# A nanobody against a DUF721 domain-containing protein

The target was a DUF721 domain-containing protein from unclassified Candidatus Latescibacteria.

Target sequence: MRESKGHPSSISELLRELISDLGIEKRLAETRVCQIWKEVVGEGLSRETAVVSIKRGRLFVKVRTPSWRNELTFLRSQIISKLNRRVGKKVVREIVFL

Starting nanobody, numbered sequentially along its chain: QVQLVESGGGLVQAGGSLRLSCAASGFTGKVWRMEWYRQAPGKEREGVAAISLNGHGTRYADSVKGRFTISRDNAKNTVYLQMNSLKPEDTAVYYCNVFVETPDTISVEYWGQGTQVTVSA

The two are predicted to dock like this:
């Protein structure tokens, strides 16, 4: 619910609110999730993986090869811990490697 | 602070053998994966061999499979590349690459300075 949109004082403010309202923040959040993933797993592993989506605390990650999927499975709990610490709260409960 | 020291390169005749070493030091995290890469003059750097913490993740480039063997000594944080049946096309600078887990990142990458391997006909 957007309560701050009662009386914009300038065209710049209206445009900013429209961008926010039209789901630009969602695209920015998706970009941030991909960036946080890259920062947590590091450059090398980020080349082998791609974040697909987050649904109800489940992070879906595509992995390029089966061997890397196996390696990442052993690292799952550490990845979750570092992701949540970076976000500042417990958001990721589980990672599903596709 | 983090240092990778490669050694064991040099000049060898075709058909000969060399053993490369890369000792990793100066980090506070856990080294969980180590790799060898090589770069010949005028070519892109290519992967040669890789080994992971549990030993199940050994991989080799097709061009070296059966001739090269990667191994590691976890106590010394050192990776080795035993190179047998060397060919002139193996001539390159060989680089050590390690992956270190830190409190904030699963996999921080570090690269060595490289060691020259020259295989004469």
């Amino acid at each position: 619910m957007r309560e701050s949109k009662g009386h914009p004082s300038s065209i710049s403010e209206l445009l900013r609110e429209l961008i926010s309202d039209l789901g630009i923040e969602k695209r920015l959040a998706e970009t941030r999730v991909c960036q946080i993933w890259k920062e947590v797993v590091g450059e090398g592993l980020s080349r082998e993986t791609a974040v697909v989506s987050i649904k109800r605390g489940r992070l879906f990650v595509k992995v390029r090869t089966p061997s890397w999927r196996n390696e990442l499975t052993f690292l799952r709990s550490q990845i979750i811990s570092k992701l949540n610490r970076r976000v500042g709260k417990k958001v990721v409960r589980e990672i599903v490697f596709l | 602070q983090v240092q990778l020291v490669e050694s064991g390169g040099g000049l060898v005749q075709a058909g000969g053998s060399l053993r490369l070493s890369c000792a990793a030091s100066g980090f506070t995290g856990k080294v969980w994966r180590m790799e060898w890469y090589r770069q010949a003059p005028g070519k892109e750097r290519e992967g040669v061999a890789a080994i992971s913490l549990n030993g199940h993740g050994t991989r080799y480039a097709d061009s070296v499979k059966g001739r090269f063997t990667i191994s590691r000594d976890n106590a010394k944080n050192t990776v080795y590349l035993q190179m047998n049946s060397l060919k002139p096309e193996d001539t390159a600078v060989y680089y050590c690459n390690v992956f270190v887990e830190t409190p904030d990142t699963i996999s921080v990458e570090y690269w060595g300075q490289g060691t020259q391997v020259t295989v004469s006909a």

All structures here were computer models, and the effects on binding were predicted from them rather than measured.

## The CDR3 loop

The first trial made the change T105→V in the binder's CDR3, and predicted binding stayed about the same. Threonine had hydrogen-bonded to the backbone of target E39, whereas valine, similar in size but lacking the hydroxyl, only grazed target residues 39 to 42 and K82. That bond apparently mattered little. The starting design remained the incumbent, the best so far and the basis of each trial until displaced.

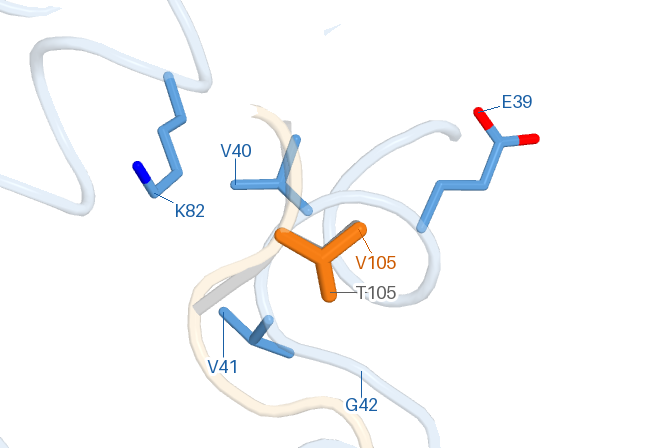
T105→V beside target E39, V40, V41, G42 and K82, with the old side chain gray, the new one orange and the target's residues blue. These views use one predicted model apiece and draw its polar contacts as dashes; the text follows the consensus of the predictions, so the two can differ.

Together, E101→Q, D104→Y, I106→Y and S107→G were predicted to diminish binding greatly. In the incumbent, E101 and D104 formed salt bridges with target K82 and R85, while I106 nestled against target L75, Q78, I79 and K82. The variant could not be placed reliably, so lost charge and crowding by tyrosine were only possible explanations.

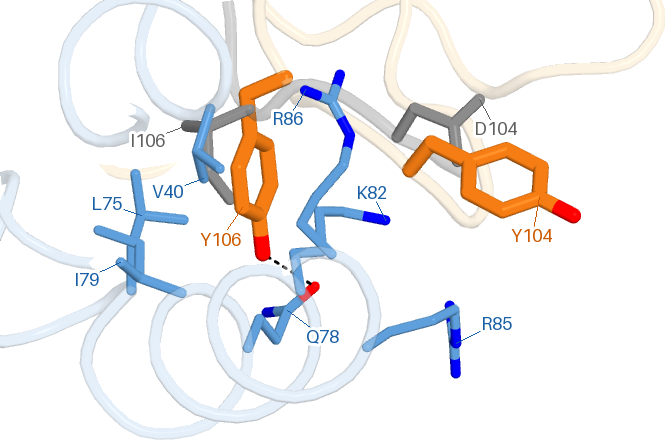
I106→Y and D104→Y near target L75, I79, K82 and R85.

A variant carrying E101→A, P103→L, D104→E and S107→N was predicted to bind far more weakly. It removed the acid paired with target K82 and the proline whose backbone bonded to target K82 and R85. No dependable model of the complex emerged to show which change mattered.

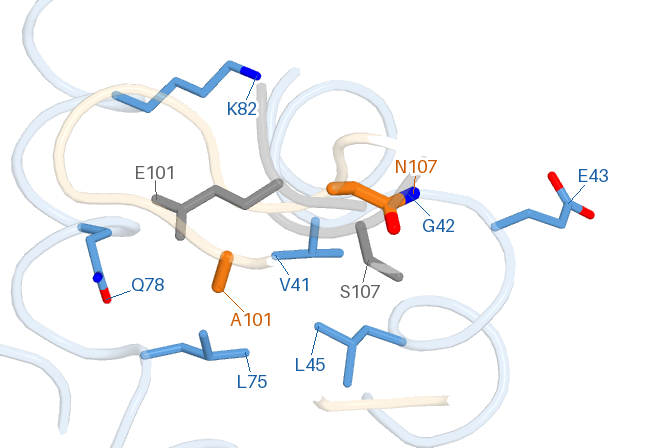
S107→N and E101→A with target V41, L45, Q78 and K82.

On its own, D104→G was predicted to diminish binding. The salt bridge to target R85 gave way to a backbone hydrogen bond with target R86. Binder E101 also stopped packing against target K82, and binder P103 lost its bond to target R85. The aspartate probably both supplied charge and held the loop in shape better than flexible glycine could.

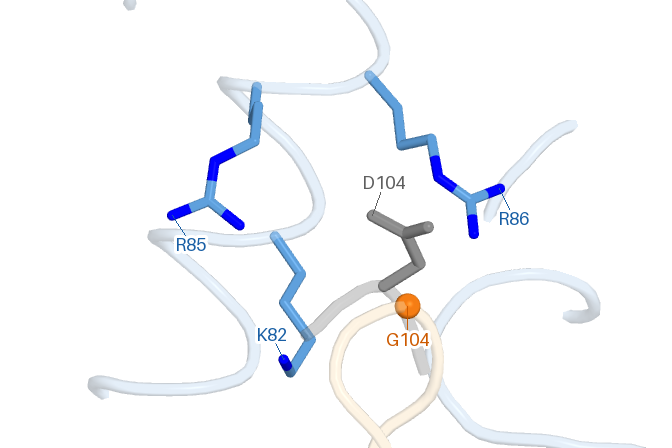
D104→G beside target K82, R85 and R86.

## CDR2 and CDR3 along the target's helices

The next trial combined S52→G, D104→I, T105→S and E109→H, and predicted binding fell steeply. Binder S52, in CDR2, had hydrogen-bonded to target E71, while binder D104 and E109 had paired with target R85 and R47. Removing these widely spaced polar anchors may have been too costly, though the new arrangement was uncertain.

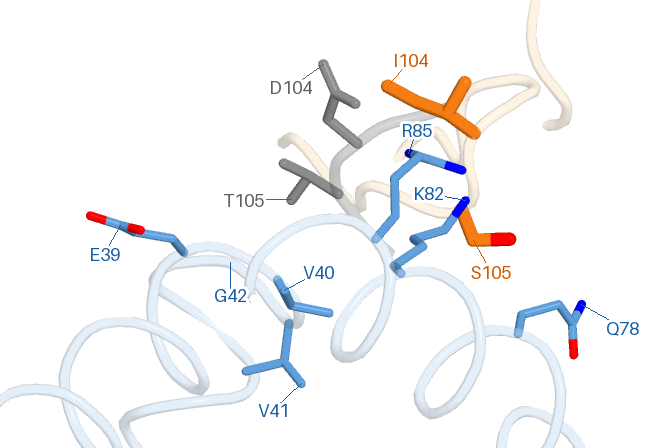
D104→I and T105→S laid onto the incumbent's pose, near target E39, K82 and R85.

With N54→D, T105→K, I106→K and S107→I, the nanobody was predicted to bind much more weakly. Its N54 had only brushed target F74, but I106 had occupied a largely hydrophobic patch, where a lysine's charge would be expensive to bury. Without a trustworthy pose, this remained an inference.

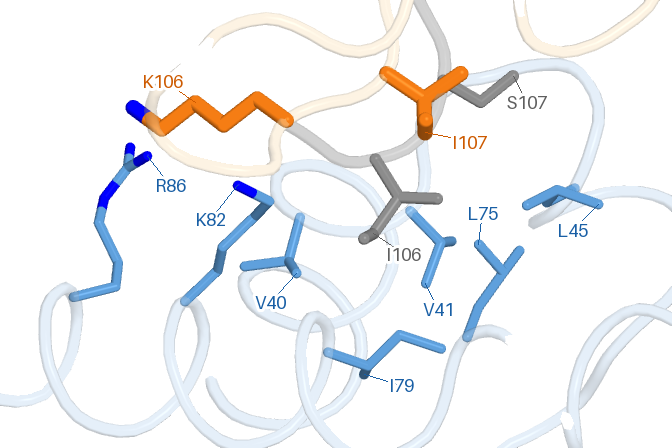
I106→K and S107→I laid onto the incumbent's pose, near target V40, V41, L45 and I79.

A large loss of binding was also predicted for P103→Q, D104→W, I106→Q and S107→Q. Binder I106 and S107 had made backbone-to-backbone hydrogen bonds with target V40 and V41. Such bonds need the chains to lie close, which ill-fitting side chains might prevent, but the variant's own contacts could not be established.

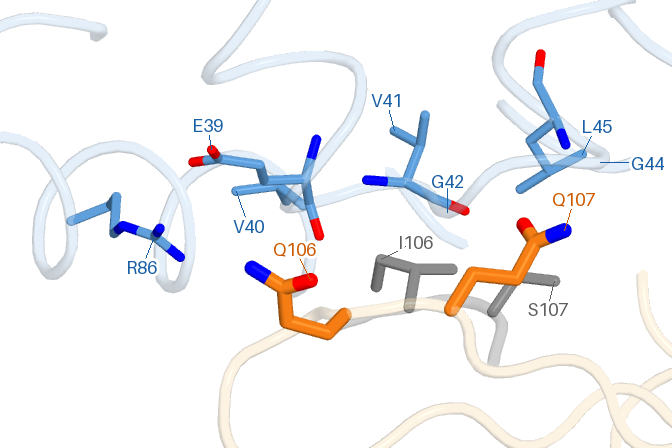
I106→Q and S107→Q superimposed on the incumbent's pose, beside target V40, V41 and L45.

The changes S52→D, F99→W, D104→S and S107→K were predicted to diminish binding sharply. Binder F99 had lightly touched target G44, and binder S107 had rested against target L45. The variant had no convincing placement. Added bulk there, an acid near target E71 and the loss of target R85's partner could all have contributed.

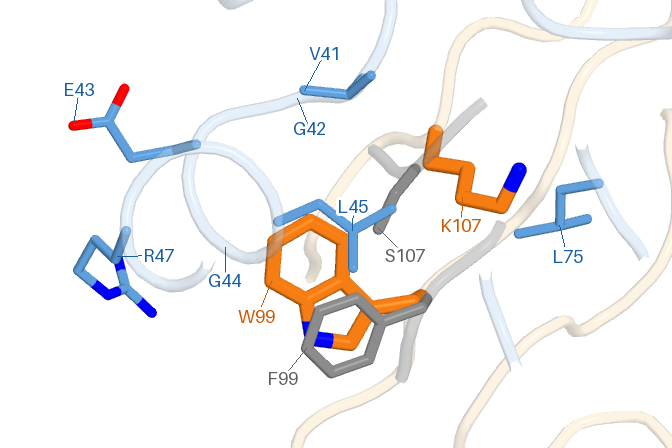
S107→K and F99→W laid onto the incumbent's pose, near target V41, G44, L45 and R47.

## Around target K82

The single change E101→P was predicted to make the nanobody bind more weakly. Glutamate had both packed against target K82 and paired with its charge, whereas proline kept no lasting contact. Binder R33, F99 and T105 gained contacts with target S67, G44 and V41, respectively, but the backbone bond between binder S107 and target V41 disappeared. Proline's constrained backbone may have shifted the loop.

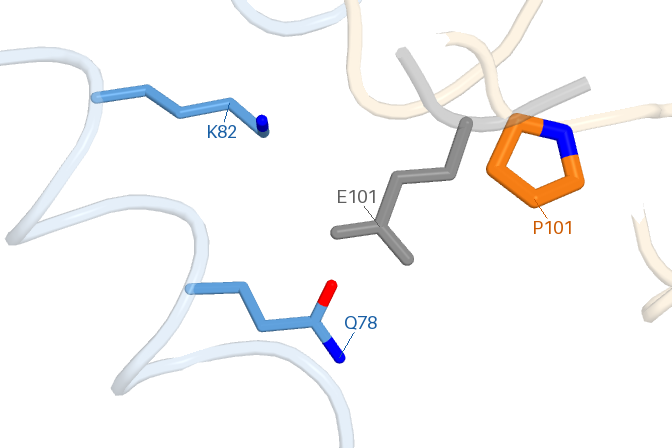
E101→P beside target Q78 and K82.

Combining P103→D, D104→Q, T105→K and I106→Q gave far weaker predicted binding. This stretch of CDR3 had linked target E39 and V40 to the helix bearing K82 and R85. The model left its new position unresolved, though losing both a salt bridge and the isoleucine's hydrophobic packing was a plausible cause.

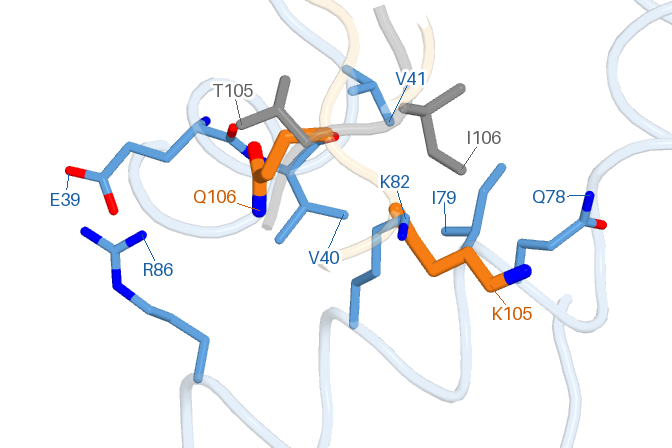
I106→Q and T105→K superimposed on the incumbent's pose, near target E39, V40, I79 and K82.

The set K30→E, N54→D, T105→V and E109→A was predicted to diminish binding severely. Binder K30, in CDR1, had made no stable contact, N54 had made little, and T105→V alone had been neutral. Suspicion therefore fell on the lost salt bridge to target R47, or on the added acids, but no reliable structure was available to distinguish them.

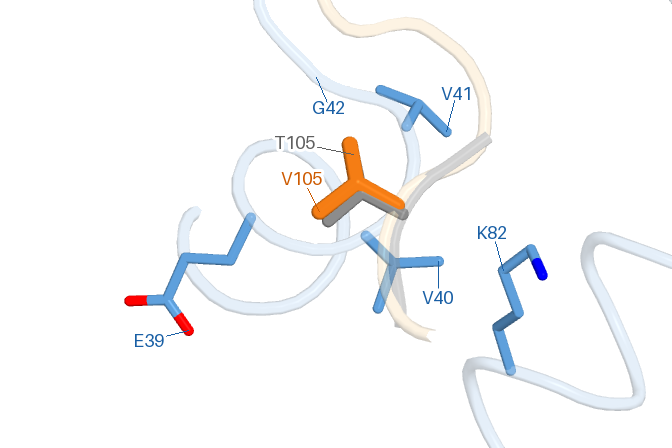
T105→V with target E39, V40, V41 and K82.

After E101→W, T102→Q, P103→E and E109→Y, the design was predicted to bind far more weakly. Large aromatic rings replaced the acids that had paired with target K82 and R47. Binder T102 and P103 had bonded to target K82 through their backbones, and the pose was too uncertain to show whether those bonds survived.

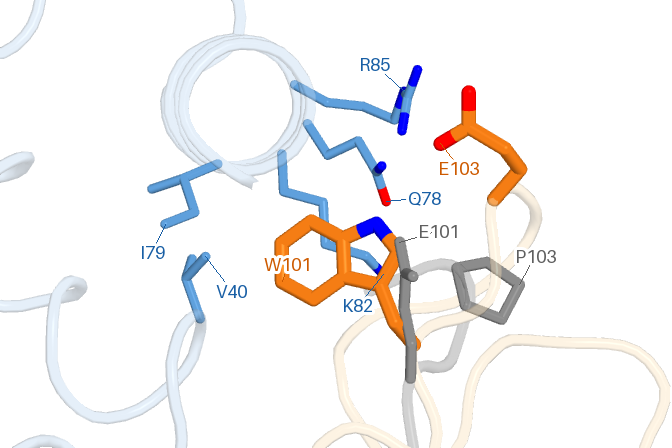
E101→W and P103→E near target Q78, K82 and R85.

## Beside target V41 and L45

By itself, S107→Q was predicted to diminish binding greatly. Serine had sat against target L45 while its backbone bonded to target V41, and with glutamine the complex could no longer be modelled with confidence. This isolated change suggested that the close approach of the two backbones left little room for a long side chain.

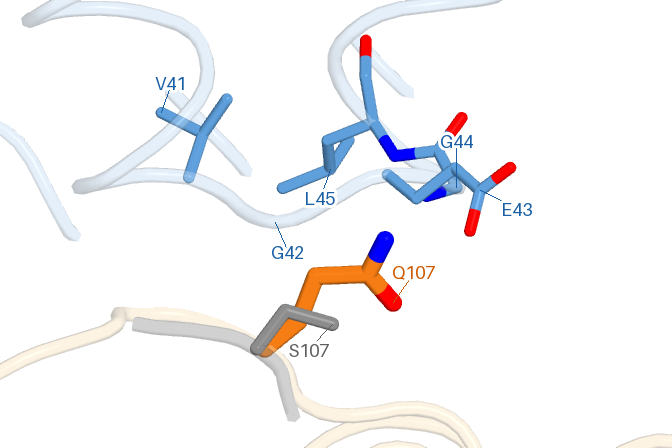
S107→Q beside target V41, G42, E43, G44 and L45.

Much weaker binding was predicted for E101→M, D104→A, I106→M and S107→E. The variant again put a long side chain at binder position 107, gave up the salt bridge to target R85, and exchanged a branched hydrophobic residue for a flexible one. Its contacts were unresolved, and no single change could be blamed.

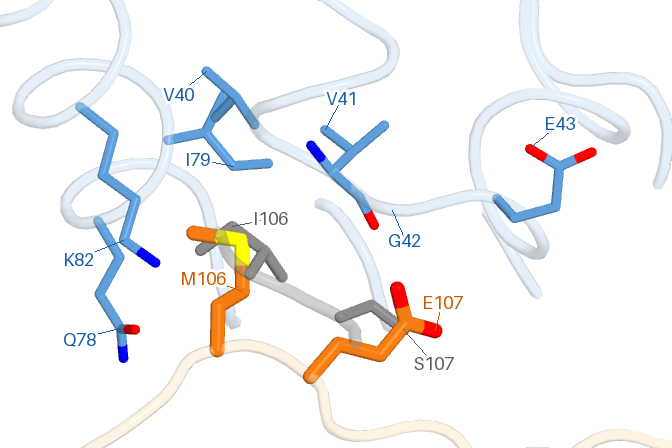
I106→M and S107→E with target V40, V41, I79 and K82.

## Along target L75, Q78 and K82

The trial of S52→R, E101→Q, D104→N and I106→D produced a large drop in predicted binding. Amides replaced the acids facing target K82 and R85, and a charge replaced the isoleucine lying against target L75 and I79. Arginine might in principle have paired with target E71, but there was no credible pose to support that.

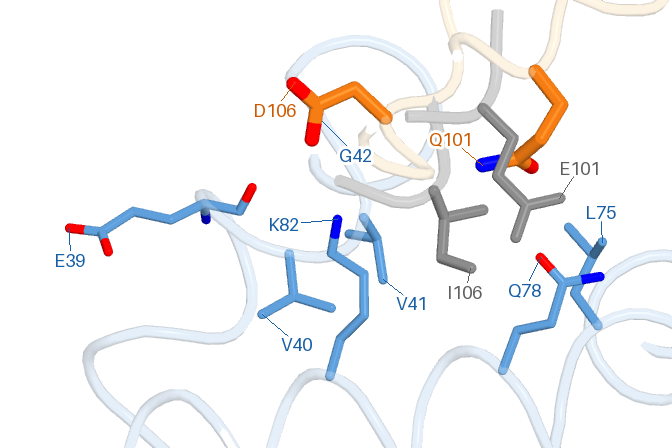
I106→D and E101→Q near target V40, L75, Q78 and K82.

Made alone, E101→M was predicted to boost binding. Methionine gave up the salt bridge with target K82 but still packed against that residue and now reached target Q78, while binder W32 gained contact with target E71. Lysine and glutamine have nonpolar stems beneath their polar tips, and covering these seemed more valuable here than pairing charges. This variant became the incumbent.

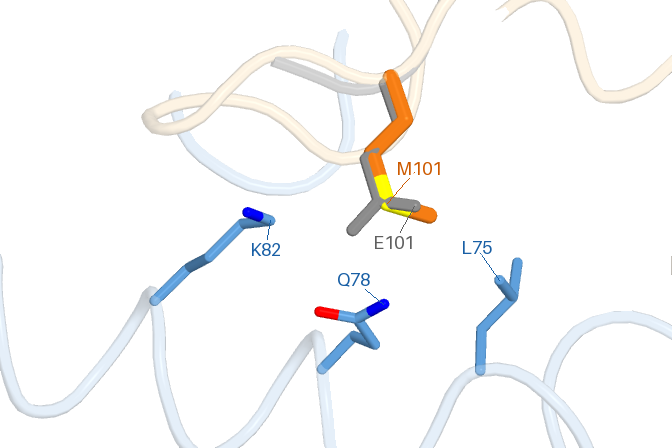
E101→M beside target L75, Q78 and K82.

## The base of CDR3 and target G44 to R47

With M101 in place, F99→Y, P103→E, S107→G and E109→Q were predicted to make the nanobody bind more tightly. In the incumbent, F99 had leaned on target W68, and tyrosine reached target L45 as well. Binder E103 preserved the backbone bonds to target K82 and R85, where its negative charge may also have suited the surroundings. Binder G107 lost serine's packing against target L45 but kept the backbone bond to target V41, and binder T105 gained packing against target V40.

Binder Q109 only skimmed target G44 and R47, where glutamate had made a hydrogen bond and a salt bridge. Improved packing, with tyrosine taking over target L45 from serine, may have outweighed that loss, although no change was isolated. All four were carried into the new incumbent.

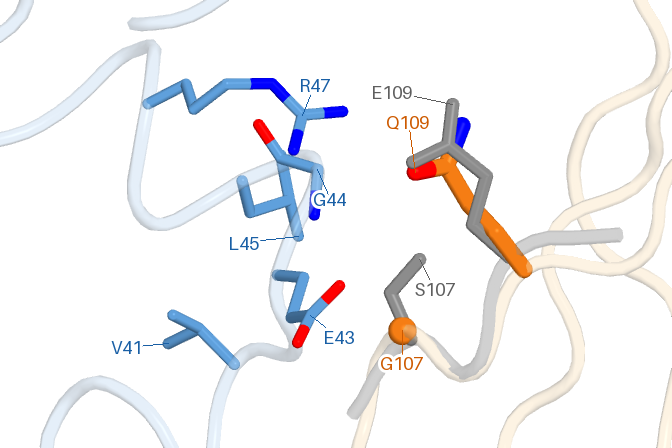
S107→G and E109→Q with target V41, G44, L45 and R47.

Three reversions, Y99→F, E103→P and G107→S, were then joined by Q109→G, and the set was predicted to diminish binding. Binder F99 kept target W68 but lost L45, and binder P103 retained the backbone bonds. Binder S107 regained target L45 without bonding to V41, and binder G109 made no persistent contact. Packing against target V40 passed from binder T105 to I106. The missing backbone bond and reduced aromatic contact were plausible causes, but the simultaneous change at 109 made this an imperfect test of the reversions. The incumbent stood.

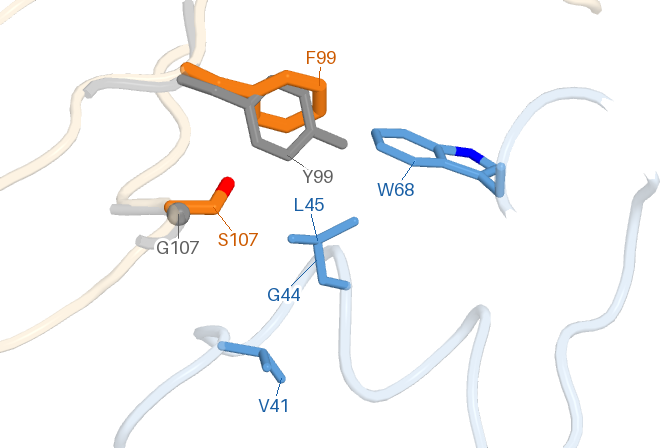
G107→S and Y99→F beside target V41, G44, L45 and W68.

## The whole interface

The best design overall carried F99→Y, E101→M, P103→E, S107→G and E109→Q. It was predicted to bind far more tightly than the starting nanobody, with moderate confidence in the modelled interface.

Final sequence: QVQLVESGGGLVQAGGSLRLSCAASGFTGKVWRMEWYRQAPGKEREGVAAISLNGHGTRYADSVKGRFTISRDNAKNTVYLQMNSLKPEDTAVYYCNVYVMTEDTIGVQYWGQGTQVTVSA

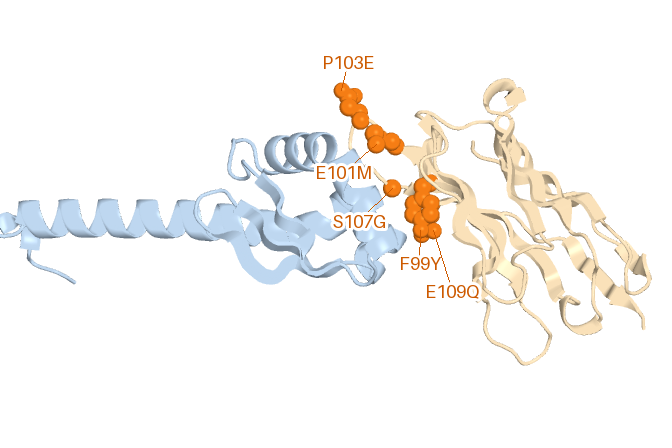
The final complex, with the target pale blue, the binder pale orange and the side chains that differ from the start shown as orange spheres.

The predictions favored a CDR3 lying close against the target, with binder positions 106 and 107 bonded to the backbone of target V40 and V41. In the best design, I106 sat among target V41, L45, L75, I79 and K82. Every replacement for it fared badly, though always alongside other changes. Position 107 suited a small residue, serine or, in the best combination, glycine. The glycine, like E103, also appeared in a much poorer variant, so a poor combination did not rule out each of its members.

Around this core, the predictions favored methionine at binder position 101 against target Q78 and K82, aspartate at 104 opposite target R85 and, as part of a group, tyrosine at 99 against target L45 and W68. Binder positions 102 and 103 contributed through their backbones, 105 tolerated valine, and the salt bridge from 109 could be spared in the best combination. Outside CDR3, binder W32 covered target L45, W68 and L75, binder R33 and S52 engaged target E71, and binder H56 and R59 met target F74 and S67, although none of these positions was tested alone.

The predictions argued most directly against glutamine at binder position 107, proline at 101 and glycine at 104. Less directly, they discouraged other long side chains at 107, polar or charged residues at 106, and the removal of several polar anchors at once.